Researcher: Which surface does this minibinder cover on the PB1 domain of rice auxin-responsive protein IAA9?

The target sequence is: ANYVKVKKEGDAIGRKVDLALHSSYDELAATLARMFPTNDHQGEKKMANDDHGDAAGPVVTYEDGDGDWMLVGDVPWDDFARSVKRLKILG

The 81-residue starting binder is: SRLIEAFKRILRRNFAFDEEDGVELYRRIRRETGSDAEYVILYYQIREVLKMNIEPDVRRMLLRLLREAEREAEAEGLALN

The two are predicted to dock like this:
């Protein structure tokens, strides 16, 4: 097990994600979408968001081993998984 | 108090909850309500957690605790909402 805290901006507390059960950013994104569903998926569905380029979901950041906040997806998965301390979901 | 400890136990078991989260939540509720009354603070803290997507059995436990906090605040003559 490799639990990391993930907290969405605005939420009172965080959730636990076991990174050991994940091997890719796609798998992580699926887990986060399940844990933090949005109402946008059912309203104006992101049909129009085929124009979104890369902004289909929320921005996710992480704190690395040096205490710096970085953008999830900025490095290969294995490097990320070794360095991540916690996750924050913006906006 | 017994209710505060029950709340903390639920949070530790079912969420990632640390001292920073506790301080931030307390300060948010103090700011929004203008109250430092124990059961008023607890009532609104529980309401904030209930806004999250929560498993049904955990939600049920929190709702029960919410009603207890409400009763204690009302027994002390304190307004809620």

Modeller: It covers a loop bearing target Ala12, Ile13 and Gly14, along with positively charged strand residues Lys5, Lys7, Arg15 and Arg86. All structures and outcomes here are computed rather than measured, so real binding may differ. Each trial is compared with the best design so far, the reference.

Researcher: Binder Phe17, in a loop, rests against target Ile13. Is there any binding benefit from Phe17Tyr?

Modeller: Yes, a predicted benefit, and this becomes the reference. Tyrosine keeps an aromatic ring against Ile13 and adds a hydroxyl. No new contact appears to explain the gain.

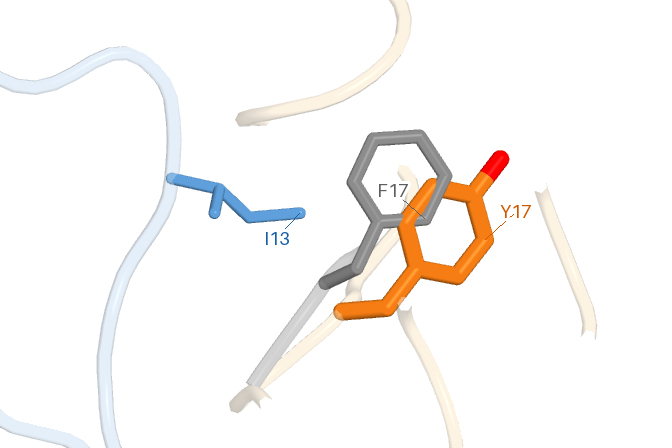
Phe17Tyr beside target Ile13, with the old side chain gray, the new one orange and target residues blue. The close-ups each come from a single predicted structure, whose polar contacts are dashed; the discussion ignores those that don't recur across predictions.

Researcher: In the same loop, binder Phe15 lies against target Ile13 and Arg15. Does Phe15Ile strengthen or weaken the complex?

Modeller: It greatly weakens the predicted complex, so Phe15 stays. Isoleucine touches Arg15 and hydrogen-bonds to it through its own backbone, but loses Ile13. Binder Ala16 also switches its backbone pairing from target Gly14 to Lys16. The broad ring probably holds the loop in register better than a shorter, branched side chain.

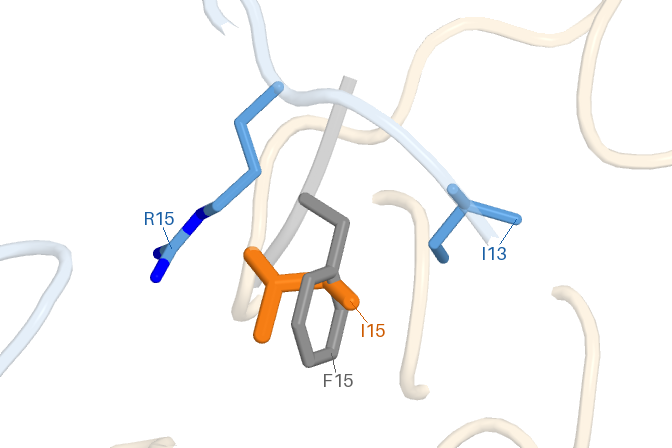
Phe15Ile with target Ile13 and Arg15, the old binder laid onto the new pose.

Researcher: Binder Ala16 nestles among target Lys5, Gly14 and Arg15, sharing a backbone hydrogen bond with Gly14. How does Ala16Asn compare with the reference?

Modeller: It probably underperforms by a wide margin and is dropped. The mutant cannot be placed reliably on the target, so there are no contacts to interpret. Asparagine's polar amide may disturb the backbone pairing.

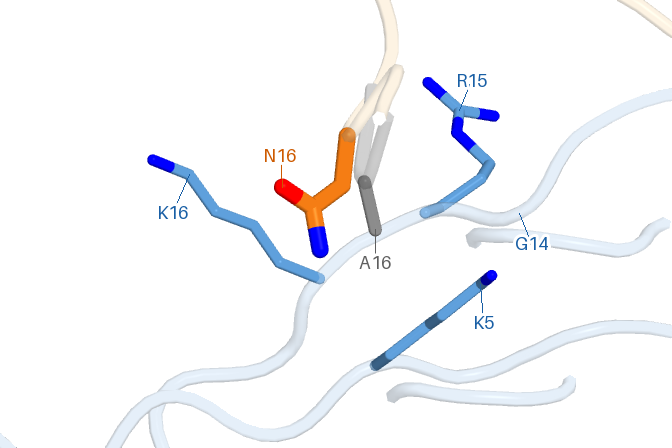
Ala16Asn with target Lys5, Gly14, Arg15 and Lys16.

Researcher: Glu48, in the binder's third helix, just grazes target Ala12. Would Glu48Leu be worth keeping?

Modeller: No, predicted binding declines. Leucine also only grazes Ala12, while binder Arg12 loses a backbone hydrogen bond to target Lys16 and binder Glu20 loses its salt bridge to target Arg86. The hydrophobic side chain apparently finds no extra packing to offset those losses.

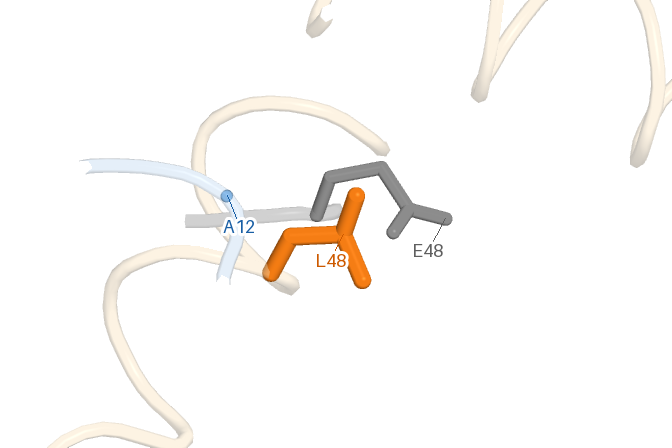
Glu48Leu beside target Ala12.

Researcher: Arg28, in the binder's second helix, brushes target Gly10. Does Arg28Lys bring any benefit?

Modeller: No benefit and no harm are predicted, and Arg28 stays. Lysine keeps the positive charge but makes no lasting contact with the target. Such a faint touch seems to cost little when lost.

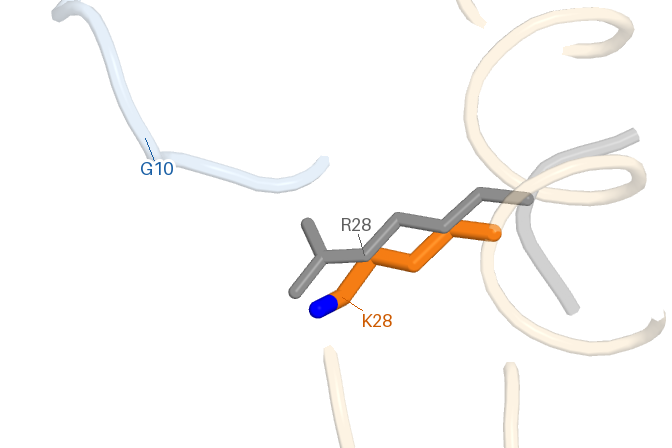
Arg28Lys near target Gly10.

Researcher: Binder Lys51, in the third helix, has no stable target contact, while loop residue Met52 lies against target Asp11, Ile13 and Arg15. Does Lys51Arg+Met52Gln strengthen or weaken the complex?

Modeller: It strengthens the modelled complex, and both mutations join the reference. Gln52 touches Asp11 and Ile13, and hydrogen-bonds to Asp11 and the backbone of target Ala12 and Ile13. Arg51 makes no steady contact, and binder Arg12 loses its bond to target Lys16. An amide can satisfy polar loop groups that methionine cannot, which plausibly explains the gain, but neither mutation is tested alone.

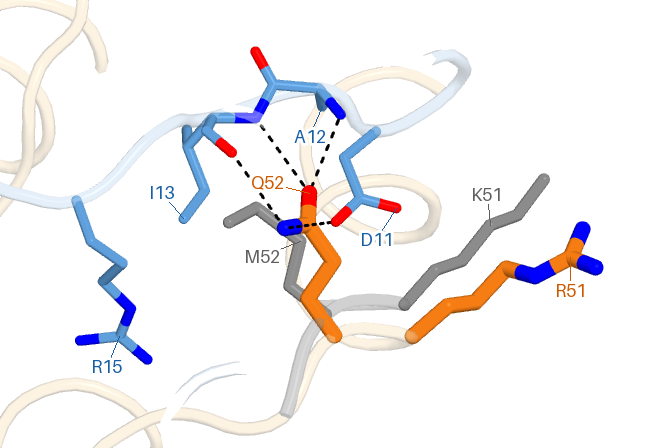
Lys51Arg+Met52Gln with target Asp11, Ala12, Ile13 and Arg15.

Researcher: Binder Ala16 now touches target Lys5, Gly14, Arg15 and Lys16, and binder Arg28 hydrogen-bonds to the backbone of target Gly10. How does Ala16Tyr+Arg28Ser compare?

Modeller: It probably matches the reference, which stays unchanged. Tyr16 keeps the Gly14 backbone bond and lies against target Val4, Lys5, Arg15 and Lys16, while Ser28 loses touch. Binder Arg12 regains its bond, but binder Glu24 loses its salt bridge to target Lys7, and binder Gln52 loses its Asp11 bond and Ile13 packing. Gains and losses may cancel. A large residue can apparently fit at position 16, at least in this pair.

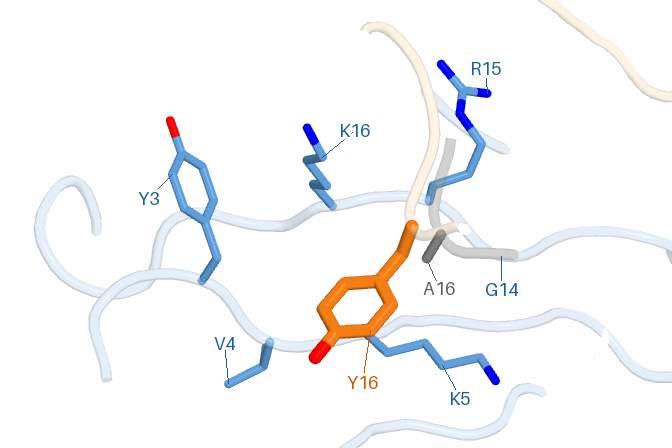
Ala16Tyr with target Tyr3, Val4, Lys5, Gly14, Arg15 and Lys16.

Researcher: Binder Tyr17 leans on target Ile13. Would the reversal, Tyr17Phe, be worth adopting?

Modeller: No, predicted binding declines sharply. Phenylalanine still meets Ile13, but contacts shift elsewhere. Some form, such as binder Glu48 against target Ala12, while binder Leu11, Asp21 and Gln52 lose packing against target Ile13, Lys7 and Asp11, respectively. Tyrosine is now favored in two backgrounds, so its hydroxyl may help seat the binder, though it has no evident target partner.

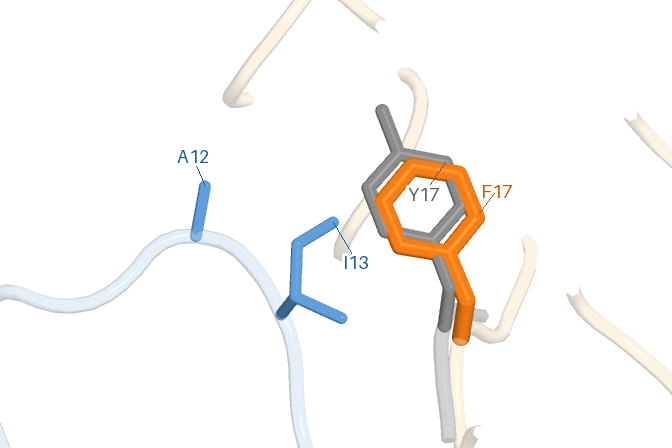
Tyr17Phe with target Ala12 and Ile13.

Researcher: Glu20, in the binder's second helix, only skims target Arg86 in this reference. Any benefit from Glu20Asn?

Modeller: None. It is a large predicted liability, so Glu20 stays. Asparagine has no persistent target contact. Losing a negative charge near this basic surface may matter, since attraction acts beyond touching distance, but the contacts alone don't explain so large a drop.

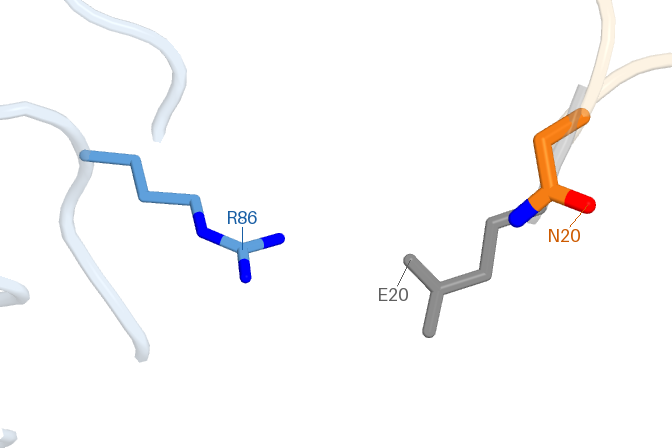
Glu20Asn near target Arg86.

Researcher: Binder Leu25, in the second helix, covers target Ala12, and binder Gln52 hydrogen-bonds to target Asp11, Ala12 and Ile13. Does Leu25Val+Gln52Ser strengthen or weaken the complex?

Modeller: It is predicted to weaken it, and neither mutation is kept. Val25 still meets Ala12. Ser52 touches Ile13 but makes none of glutamine's hydrogen bonds, and binder Leu11 and Asp21 lose packing too. Serine is probably too short to reach those partners, although valine may share the blame.

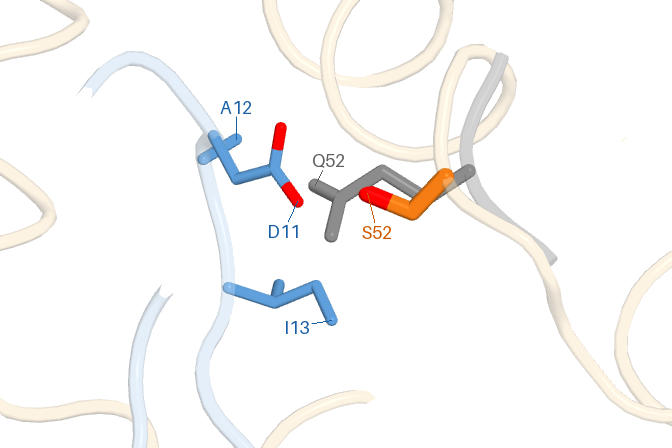
Gln52Ser with target Asp11, Ala12 and Ile13.

Researcher: Gly22, in the binder's second helix, has no regular contact with the target. How does Gly22Arg compare with the reference?

Modeller: It probably outperforms the reference and takes its place. Arginine has no regular target contact either, so the interface offers no explanation. Glycine's flexibility tends to destabilize helices, and replacing it may steady the one carrying binder Glu20, Asp21 and Glu24.

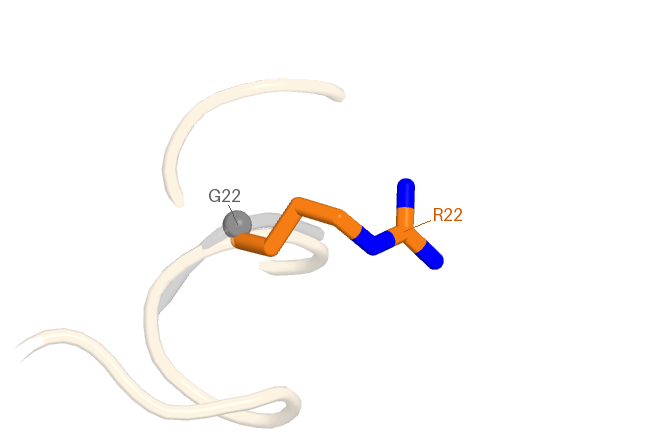
Gly22Arg, with no target residue close enough to be drawn.

Researcher: Binder Phe15 still sits against target Ile13 and Arg15. Would Phe15Gln be worth keeping?

Modeller: No, computed binding falls steeply. Glutamine hydrogen-bonds to target Tyr3 instead, and the binder shifts. Its Asp21 moves onto target Ile13 and Gly14, its Leu11 leaves Ile13, and its Ala16 loses the Gly14 backbone bond. As with isoleucine, removing the ring seems to unseat the loop.

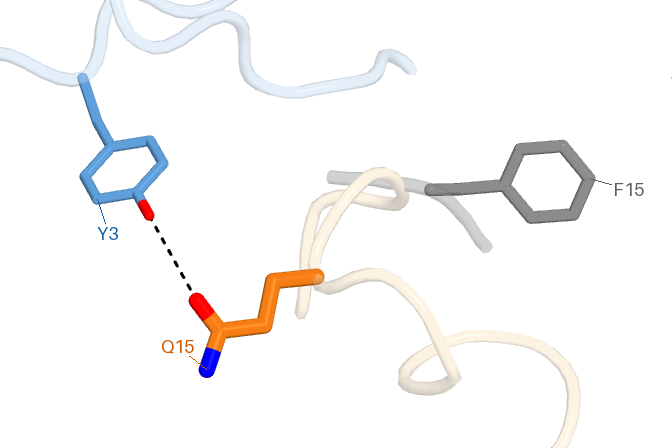
Phe15Gln with target Tyr3, the old binder laid onto the new pose.

Researcher: Binder loop residue Asn53 touches target Pro37 and uses its backbone to hydrogen-bond to target Arg15. Any benefit from Asn53Lys?

Modeller: Neither benefit nor harm is expected, and Asn53 stays. Lysine preserves the same interactions, probably because the hydrogen bond needs only the main chain and either residue can rest against proline.

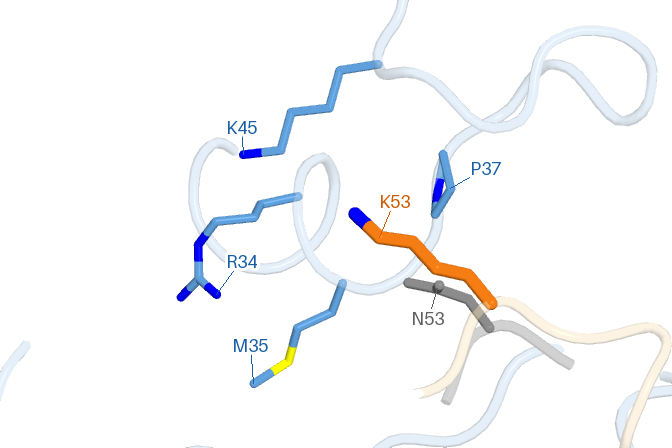
Asn53Lys with target Arg34, Met35, Pro37 and Lys45.

Researcher: Binder Ala16 pairs with the backbone of target Gly14 and touches Lys5, Arg15 and Lys16 around it. Does Ala16Gly strengthen or weaken the complex?

Modeller: It severely weakens the modelled complex, so Ala16 stays. Glycine keeps only a glancing contact with Lys16, and binder Tyr17, Glu24 and Arg28 lose interactions too. Removing the methyl group probably costs packing and loosens the loop. Given the asparagine and tyrosine results, preserving the backbone pairing seems more important than being small.

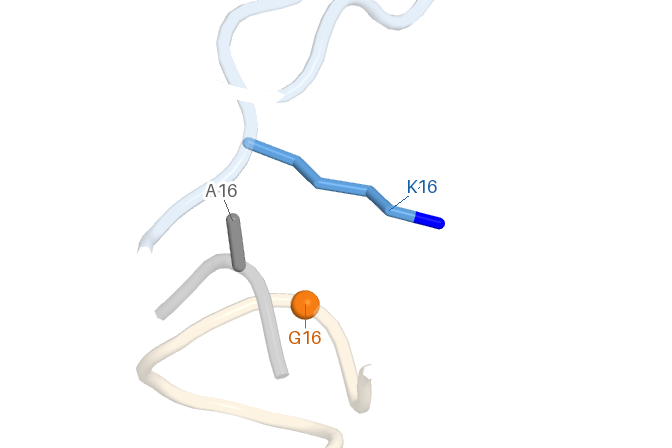
Ala16Gly with target Lys16, the old binder laid onto the new pose.

Researcher: Binder Leu25 rests on target Ala12. How does Leu25Pro measure up?

Modeller: It probably falls far below the reference and is discarded. Proline loses the Ala12 contact, binder Ala16 loses some packing, and binder Glu24 loses its salt bridge to target Lys7. Proline lacks the backbone amide hydrogen that a helix needs, so it likely distorts the second helix.

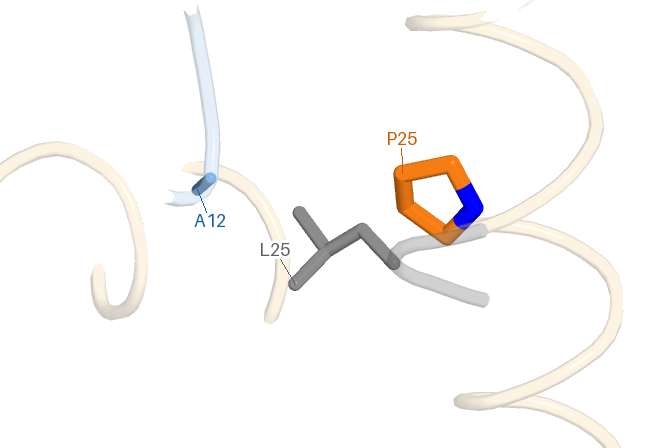
Leu25Pro near target Ala12.

Researcher: Binder loop residue Asp18 forms a salt bridge with target Lys5. Would Asp18Glu be worth adopting?

Modeller: No, predicted binding declines greatly. Glutamate keeps the bridge and lies against Lys5, but binder Glu24 loses its bridge to target Lys7, and binder Arg28 and Gln52 lose hydrogen bonds to target Gly10 and Asp11, respectively. The extra methylene may preserve the local charge pair while nudging the rest of the interface out of place.

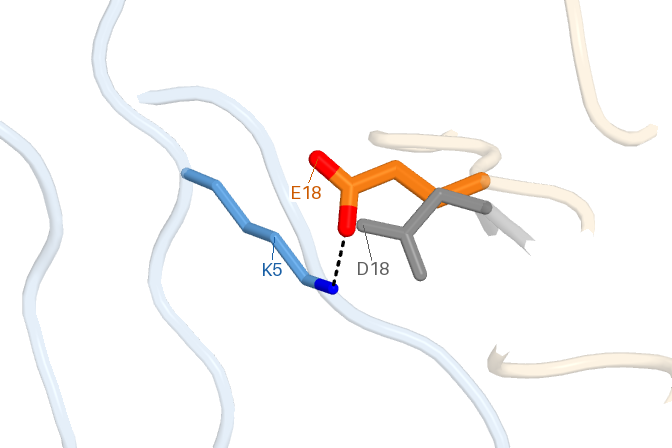
Asp18Glu beside target Lys5.

Researcher: Which design is best overall?

Modeller: The one carrying Phe17Tyr+Gly22Arg+Lys51Arg+Met52Gln. It is predicted to be far better than the starting binder, and its interface is modelled with confidence.

Its sequence is: SRLIEAFKRILRRNFAYDEEDRVELYRRIRRETGSDAEYVILYYQIREVLRQNIEPDVRRMLLRLLREAEREAEAEGLALN

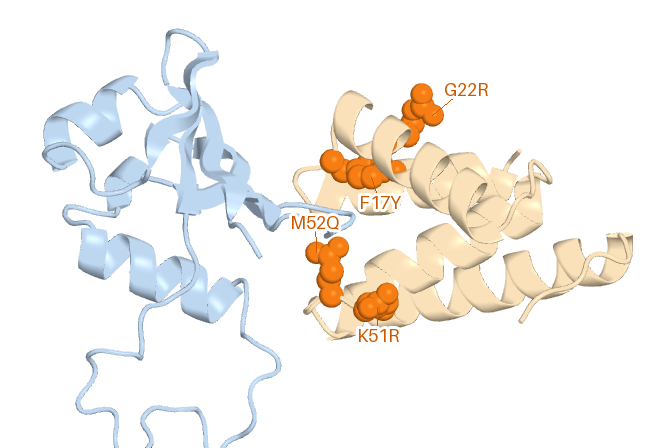
The whole final complex, with the target pale blue, the binder pale orange and side chains that differ from the start as orange spheres.

Researcher: What does this target want from a binder?

Modeller: The predictions favor a hydrophobic cluster around target Ile13, built from binder Leu11, Phe15, Tyr17 and Val49, with binder Leu25 covering target Ala12. Position 15 does best with phenylalanine, position 17 prefers tyrosine, and position 16 should preserve backbone pairing with target Gly14, as alanine does. Glutamine at 52, favored together with Arg51, supplies hydrogen bonds to the target loop.

Around that cluster, they favor acidic side chains facing the target's basic ones: binder Asp18 with Lys5, Asp21 with Lys5 and Lys7, Glu24 with Lys7, Glu20 with Arg86, and Glu55 with Arg15. Binder positions 28 and 53 tolerate lysine, and position 22 prefers arginine to glycine, perhaps for helix stability.

In the binder, the predictions argue against losing the ring at 15, placing glycine or asparagine at 16, lengthening Asp18, swapping Glu20 or Glu48 for the neutral residues tried, and putting proline at 25 in the second helix.